Substitutions in a nanobody directed at a Psychrobacter TetR family regulator

The nanobody (VHH) covered a mostly helical surface of its target, a TetR family transcriptional regulator from Psychrobacter. On this surface, exposed leucines and a few other nonpolar residues lay among many charged side chains. All structures and effects on binding described here were computational estimates, and none was tested by experiment.

Target sequence: MDARTKILNAASELFLEGGGDALSVRAISKRAGLSTIGIYSHFQGKQGILDALYIEGFNLVREAMDVIPEGRANKEQVLEACLGYLNVGEKYEAHYRLIFGESDAGYQPSIEAIAARDSAFSKLVRVAGSYLLEDASVTQRRQIALDIWAIVHGYVSISHHVVFADELELDWKTMALRVVEVQLDASDLTKAKYQ

Starting nanobody sequence: QVQLVESGGGLVQPGGSLRLSCAASGFMFELWAMNWVRQPPGKGLEWVSDISEDGSSTTYADSVEGRFTIIRDNDKKMVYLQMTSLKTEDTAVYYCARGLRLPFSGSDSFLLRYEGQGTQVTVSS

Predicted complex (target, then binder):
């Protein structure tokens, strides 16, 4: 495991343990087993480490949605992209909470980090929005993407909570995908109404 | 770009053994549950087995339980199907697929991604 990966893993662990306040170059140095000089050879302090985790988190989300539709996406392609998203939320909880949850106090993402966020959302719009018929507006395509994001985000967030996780005896990813499918079916019915 | 390449098929006699391999590339392999499915001659796809992302959970179709074992190696990005006590009804093209069985509204709904050519298994005397 290279030094960069050790540093990011240490930061992820500390973030899960105590949020953004638990992160310092000194704490990360101790956890990673590296000198502070070794950390600065890879990152510009806490800001650089947080930017790297933020960028990595959105890149994981974007890359997990590795569906490339030829023309209009079908239902299975949208669900496959959603499953990729859900898998990232499950495997990379620290990243997920950083990019969508506890980062707002004190962390301001760099321009590069914002670009990563925008790229991940654009991928979702491309996949989910392409489910709609060719005559759908840009606004309609963005709206269905936001609806789907709200569903998958909600289920990942619920799965991270100890109280709700115990009450979710069922496979929560399957539950999320069923709700996304219902949303896609409702979109089909609305279009049929206006034909 | 997702790639799945199946190998290890062949001709065996009833009661024989084979080990199928699936080499995965082009995606975050460790993020995905993996499956084996098969297509017997003149029939549709039939799910065989799955294995969870970290390998801690496996499931099998009733027709193969006790005879087949699914294994994954995340370091090598490989999935295997160890087949023993083979029967003529196991004759099929075998595919590996990533994703989940999705028992939604229909008993056989699947959210599986297939990319390979499959590997032929023929069990005959």
């Amino acid at each position: 495991m290279d030094a960069r990966t050790k540093i990011l893993n240490a930061a992820s662990e500390l973030f899960l343990e105590g949020g953004g306040d638990a992160l310092s170059v000194r704490a990360i140095s101790k956890r990673a087993g590296l000198s502070t000089i070794g950390i600065y050879s890879h990152f510009q302090g806490k800001q650089g480490i947080l930017d790297a985790l933020y960028i990595e988190g959105f890149n994981l989300v974007r890359e997990a949605m590795d569906v490339i539709p030829e023309g209009r996406a079908n239902k299975e392609q949208v669900l496959e992209a959603c499953l990729g998203y859900l898998n990232v939320g499950e495997k990379y909880e620290a990243h997920y909470r950083l990019i969508f949850g506890e980062s707002d106090a004190g962390y301001q993402p760099s321009i590069e980090a914002i670009a990563a966020r925008d790229s991940a959302f654009s991928k979702l719009v491309r996949v989910a929005g392409s489910y709609l018929l060719e005559d759908a507006s840009v606004t309609q395509r963005r709206q269905i993407a936001l609806d789907i994001w709200a569903i998958v985000h909600g289920y990942v967030s619920i799965s991270h909570h100890v109280v709700f996780a115990d009450e979710l005896e069922l496979d929560w990813k399957t539950m999320a995908l069923r709700v996304v499918e219902v949303q896609l079916d409702a979109s089909d019915l609305t279009k049929a109404k206006y034909q | 770009q997702v790639q799945l390449v199946e190998s290890g098929g062949g001709l065996v006699q009833p009661g024989g053994s084979l080990r199928l391999s699936c080499a995965a590339s082009g995606f975050m392999f460790e993020l995905w549950a993996m499956n084996w499915v098969r297509q017997p001659p003149g029939k549709g796809l039939e799910w065989v087995s799955d294995i969870s992302e970290d390998g801690s959970s496996t499931t099998y179709a009733d027709s193969v339980e006790g005879r087949f074992t699914i294994i994954r190696d995340n370091d090598k990005k490989m999935v295997y199907l160890q087949m023993t006590s083979l029967k003529t009804e196991d004759t099929a093209v075998y595919y590996c697929a990533r994703g989940l069985r999705l028992p939604f509204s229909g008993s056989d709904s699947f959210l599986l991604r297939y990319e390979g050519q499959g590997t032929q298994v023929t069990v005959s005397s």

Residues were numbered sequentially along each chain, with no antibody numbering scheme. Each mutant was built from and compared with the parent, meaning the best design up to that point.

(1) In silico, the affinity of the W32L mutant declined sharply relative to the parent. Binder Trp32 had rested against target Leu83 and Gly84, whereas the mutant could not be placed reliably on the target. A helical glycine leaves room for a broad ring to lie close to the backbone, and leucine may have been too small to cover this patch.

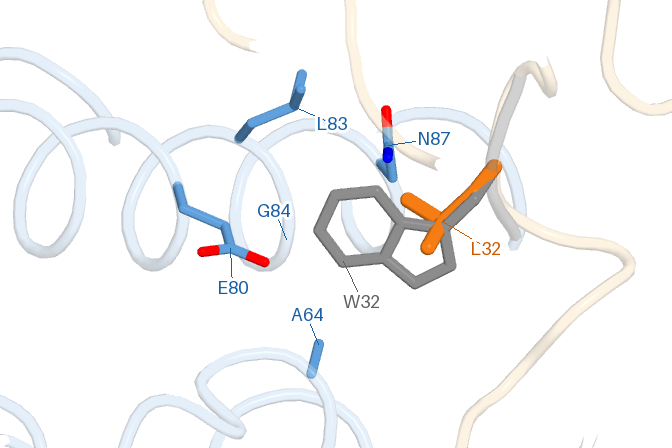
W32L overlaid on the parent's pose, with the old side chain in gray, the new one in orange and target Ala64, Glu80, Leu83, Gly84 and Asn87 in blue. In every panel, a dashed line is a polar contact in that particular model; a bond that most other predictions lack is treated as absent in the text.

(2) There was reason to expect that W32A with F104Q made binding much weaker. The swaps removed both the indole over target Leu83 and Gly84 and the phenyl ring against target Arg178 and Glu181, and no dependable binding geometry emerged. Losing Trp32 could have been enough, given mutant 1, but the two effects were not separated.

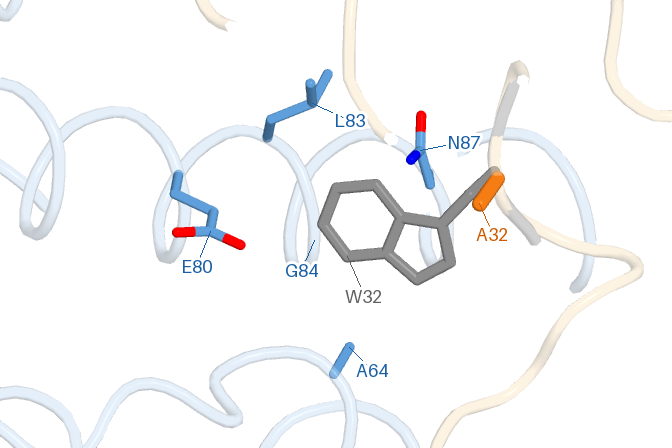
W32A overlaid on the parent's pose, near target Glu80, Leu83, Gly84 and Asn87.

(3) The F104G mutant was predicted to bind about as well as the parent. Binder Phe104 had leaned on target Arg178 and Glu181, while glycine only grazed Arg178. The ring therefore seemed to contribute little beside these charged residues. The swap was not kept.

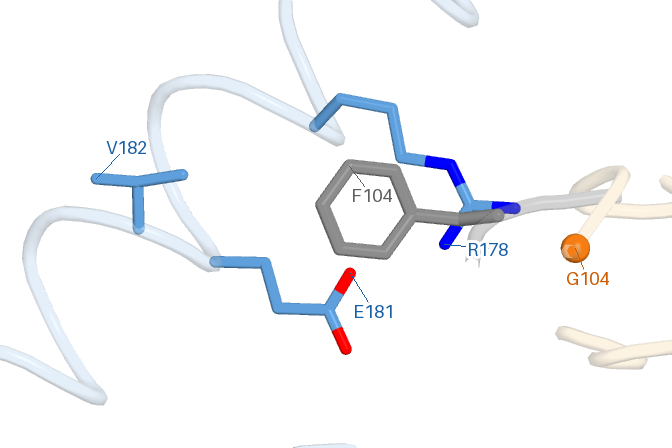
F104G with target Arg178, Glu181 and Val182.

(4) For E53S, binding was expected to hold. Binder Glu53 had formed a salt bridge with target Lys173 but also sat near the like charge of target Glu90, and serine made no lasting contact. Removing an attraction and a repulsion together may have left the balance unchanged. The parent retained Glu53.

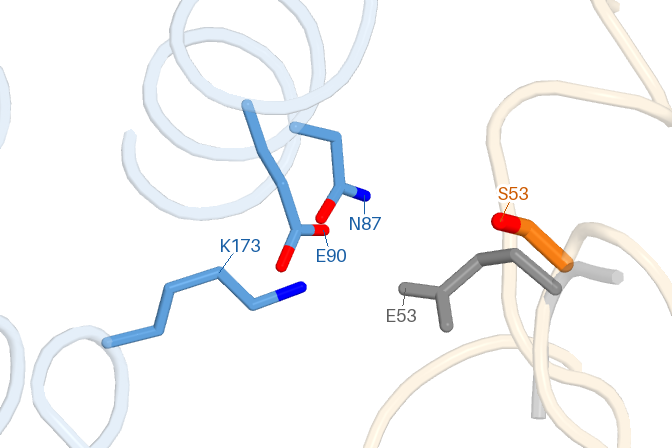
E53S with target Asn87, Glu90 and Lys173.

(5) With L31F and R98H together, computed affinity dropped far below the parent's. Binder Leu31 had nestled against target Asn87, Val88 and Lys91, with a backbone hydrogen bond to Asn87, and binder Arg98 had formed salt bridges with target Asp66 and Glu80. The mutant's placement was uncertain. Either a bulkier ring at 31 or a shorter, largely uncharged histidine at 98 could have been responsible.

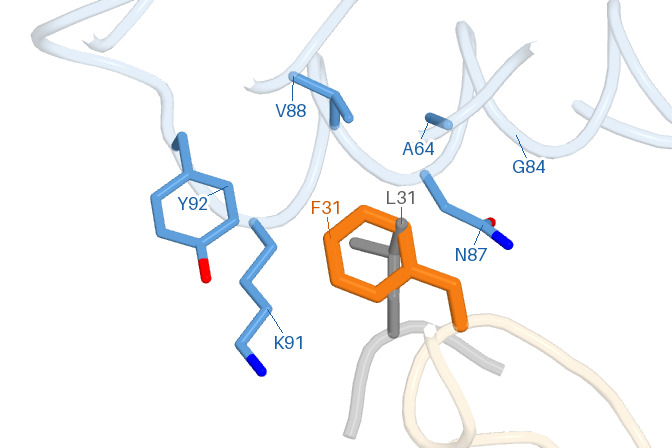
L31F with target Ala64, Asn87, Val88, Lys91 and Tyr92.

(6) Combining W32F and R113K was expected to weaken binding greatly. Both swaps preserved chemical class, yet no reliable complex resulted. Phenylalanine offered less surface than tryptophan to target Leu83 and Gly84. Lysine lacked the guanidinium of binder Arg113, which had paired with target Asp66 and Glu80 and hydrogen bonded to the Asp66 backbone. Either loss, or both, may have mattered.

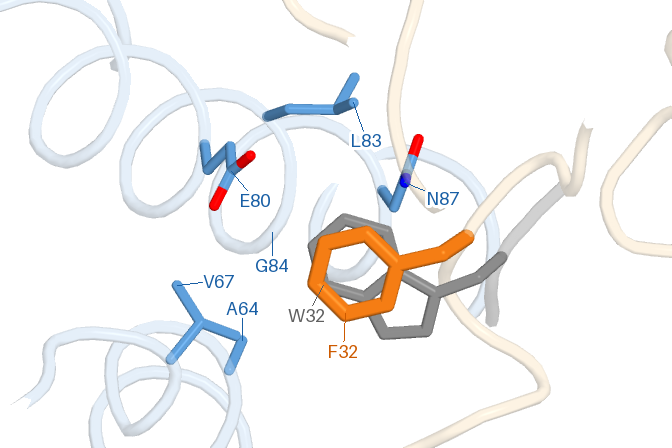
W32F with target Val67, Glu80, Leu83 and Gly84.

(7) The L100I mutant was predicted to bind the target far better, and it became the parent. Both side chains lay against target Leu83, and binder Leu102 lost its contact with target Thr174, so the contacts did not explain the gain. Isoleucine branches at the beta carbon, next to the backbone, which may have steadied the binder loop or improved its fit.

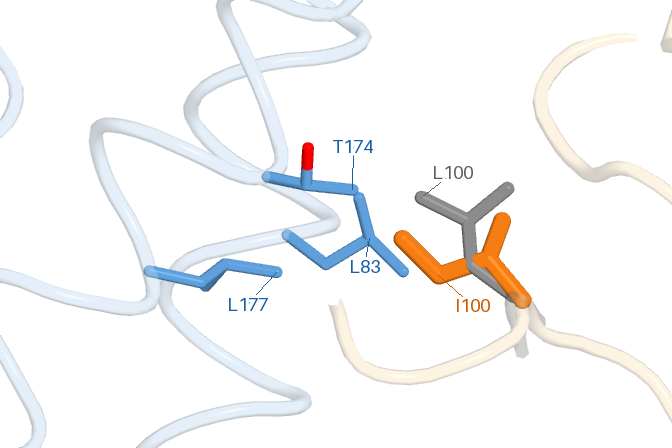
L100I with target Leu83, Thr174 and Leu177.

(8) For L111W, modelled binding fell steeply. Binder Leu111 had fitted among target Glu76, Leu79, Glu80 and Leu83, along one face of a helix. Tryptophan found no stable contact, and binder Arg113 lost its salt bridge to target Asp66. The indole was probably too large for the site and disturbed the neighbouring charge pairs.

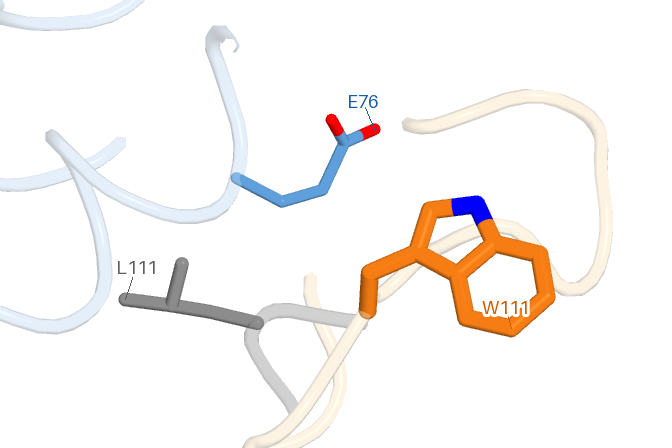
L111W near target Glu76, with the parent overlaid on the mutant's pose.

(9) In silico, the affinity of the L111Y mutant was much lower than the parent's. Of leucine's partners on the target, tyrosine kept only Leu79, reaching instead to Leu177 and hydrogen bonding to Glu181. Binder Leu102 also regained target Thr174. These additions apparently could not replace the close fit of leucine along the helix.

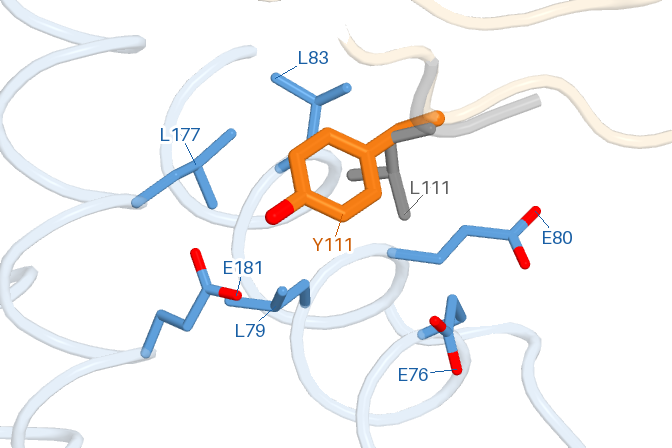
L111Y with target Glu76, Leu79, Glu80, Leu83, Leu177 and Glu181.

(10) There was reason to expect much weaker binding from R98K with L111K. Binder Lys98 preserved the salt bridges to target Asp66 and Glu80. Binder Lys111 gained one to target Glu76 but gave up contact with Leu79, Glu80 and Leu83, while binder Arg113 no longer bridged to target Asp66 or packed against Glu80. The contacts pointed toward position 111, although neither swap was examined alone.

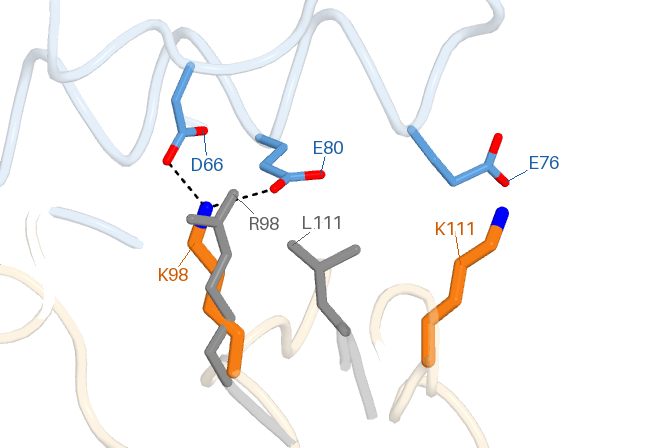
L111K and R98K near target Asp66, Glu76 and Glu80, with the parent overlaid on the mutant's pose.

(11) The F27G mutant was predicted to bind the target worse. Binder Phe27 had only brushed target Asp66, and glycine made no persistent contact, so the interface offered little explanation. The ring may have supported the nanobody's own loop, which glycine would leave more flexible.

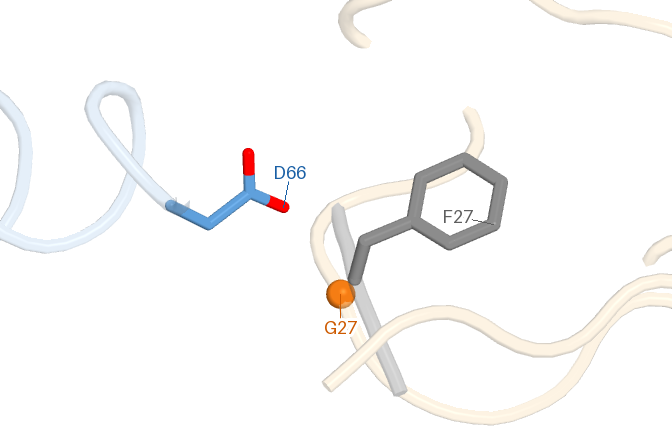
F27G with target Asp66.

(12) For I100F, binding was expected to fall by a wide margin. Phenylalanine maintained the contact with target Leu83 and added target Leu177, but binder Trp32 lost the contact it made with target Glu80 in the parent. The larger ring may have gained its reach at the expense of the packing nearby.

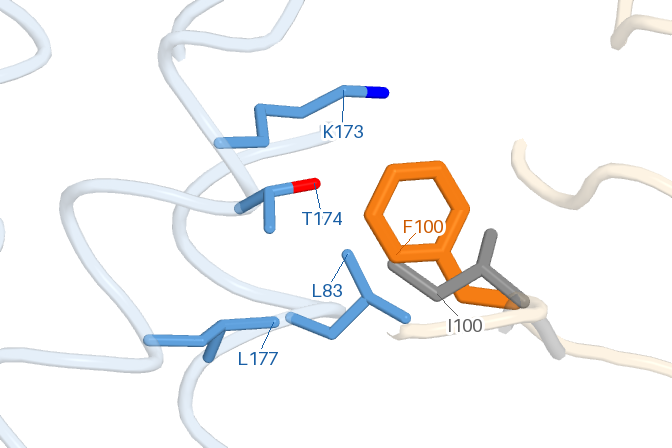
I100F with target Leu83, Lys173, Thr174 and Leu177.

(13) The computed affinity of the L31D mutant declined severely. Leucine had packed against target Asn87, Val88 and Lys91, whereas the aspartate mutant had no trustworthy position on the target. Even with a lysine nearby, the cost of shielding a carboxylate from water at this site was probably too high.

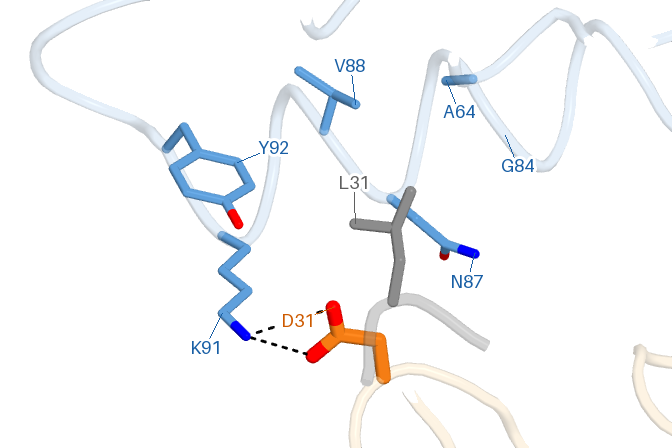
L31D with target Ala64, Asn87, Val88 and Lys91.

(14) Together, E30D and F104G were expected to make binding stronger, and both were carried forward. Binder Glu30 had scarcely met target Lys91, but the shorter Asp30 formed a salt bridge with it. Glycine at 104 gave up the ring's packing on target Leu177 and Arg178, and binder Leu102 now lay against Leu177. Because F104G had been neutral in mutant 3, the salt bridge was a plausible source of the gain, but that comparison used an earlier parent and E30D was never made alone.

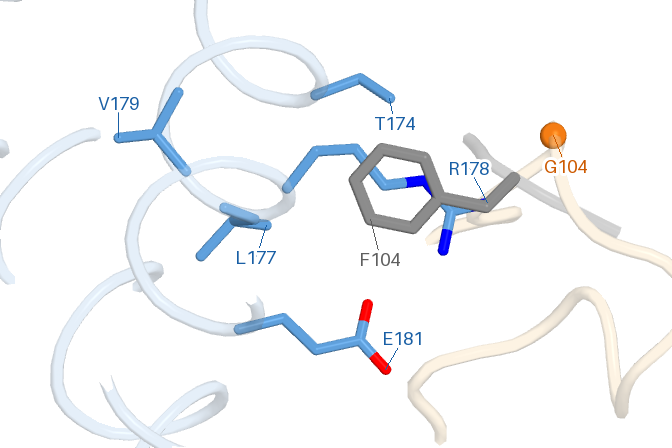
F104G with target Thr174, Leu177, Arg178 and Glu181.

(15) The G104I mutant bound the target better in the calculations and became the parent. Where glycine had just skimmed target Arg178, isoleucine settled against target Lys75 and Glu76, on a different helix. The adjacent binder Ser105 gained backbone hydrogen bonds to target Lys75 and Glu181. The benefit thus seemed to involve a repositioned loop as well as the added side chain.

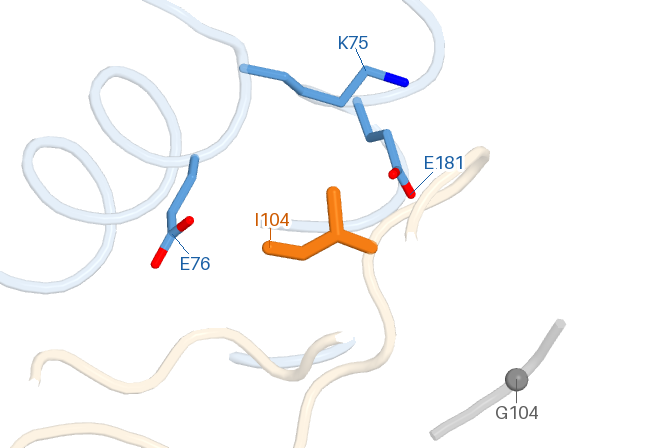
G104I near target Lys75, Glu76 and Glu181, with the parent overlaid on the mutant's pose.

(16) For I100V, predicted binding held steady, and the parent kept Ile100. Valine still contacted target Leu83, and further hydrogen bonds from binder Ser105 to target Lys75 and Glu181 brought no evident advantage. Set beside the poorer showing of leucine and phenylalanine, this suggested a preference for a compact, beta-branched residue.

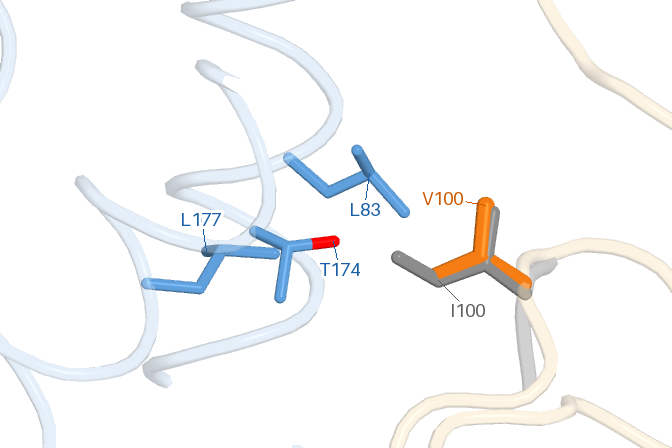
I100V with target Leu83, Thr174 and Leu177.

(17) In silico, L31W lowered affinity greatly relative to the parent. Tryptophan retained the backbone hydrogen bond to target Asn87 and extended to target Leu60, Glu63 and Tyr92, hydrogen bonding to the last. However, binder Met28 lost its hold on target Glu63 and Ala64. The indole appeared to compete for surface that its neighbour had already covered.

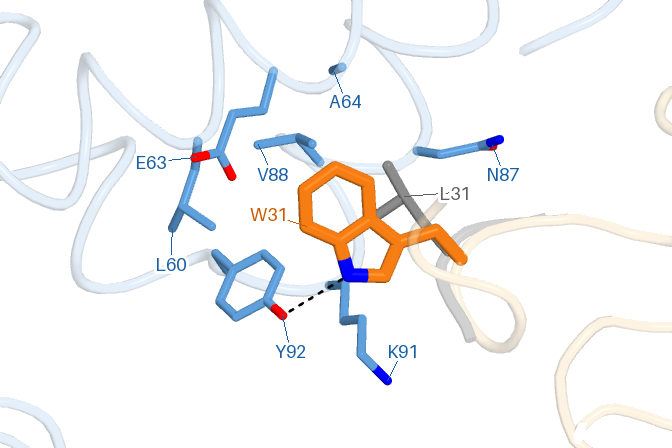
L31W with target Leu60, Glu63, Ala64, Asn87 and Tyr92.

(18) There was reason to expect that L31I made binding neither stronger nor weaker, and the swap was not adopted. Isoleucine kept the backbone hydrogen bond to target Asn87 and the packing on Asn87 and Lys91. It lost target Ala64 and Val88, while binder Asp30 gained packing against Lys91. An aliphatic side chain of leucine's size seemed sufficient here.

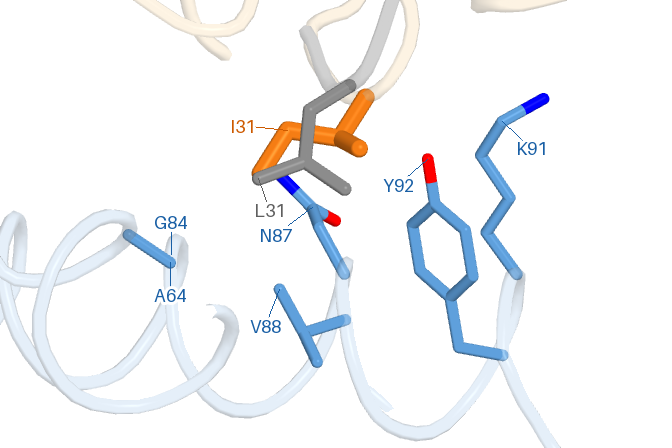
L31I with target Ala64, Asn87, Val88 and Lys91.

The best design of the series was mutant 15, which differed from the start by E30D, L100I and F104I, the last by way of glycine. It was predicted to bind far better than the starting nanobody, and its interface was modelled with confidence.

Final nanobody sequence: QVQLVESGGGLVQPGGSLRLSCAASGFMFDLWAMNWVRQPPGKGLEWVSDISEDGSSTTYADSVEGRFTIIRDNDKKMVYLQMTSLKTEDTAVYYCARGIRLPISGSDSFLLRYEGQGTQVTVSS

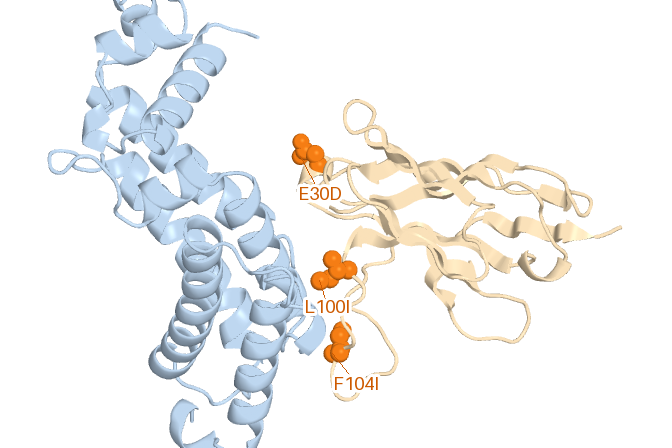
The final complex, with the target in pale blue, the binder in pale orange and the side chains that differ from the start as orange spheres.

Overall, the predictions favored closely fitted nonpolar side chains around target Leu83. On the binder, these were tryptophan at 32, isoleucine or valine at 100 and leucine at 111, with leucine or isoleucine at 31 further along the same target helix. Binder Arg98 and Arg113 met the acidic pair of target Asp66 and Glu80 and seemed worth preserving, although each was changed only alongside another swap. Elsewhere on the binder, the favored design had aspartate at 30 facing target Lys91, isoleucine at 104 against target Lys75 and Glu76, and phenylalanine at 27, while position 53 tolerated serine. The predictions argued against shrinking Trp32, placing glycine at 27, introducing aromatic rings at 31, 100 or 111, and putting a charge at 31 or, less certainly, at 111. At 31, 100 and 111, size and shape appeared to matter more than reaching additional target residues.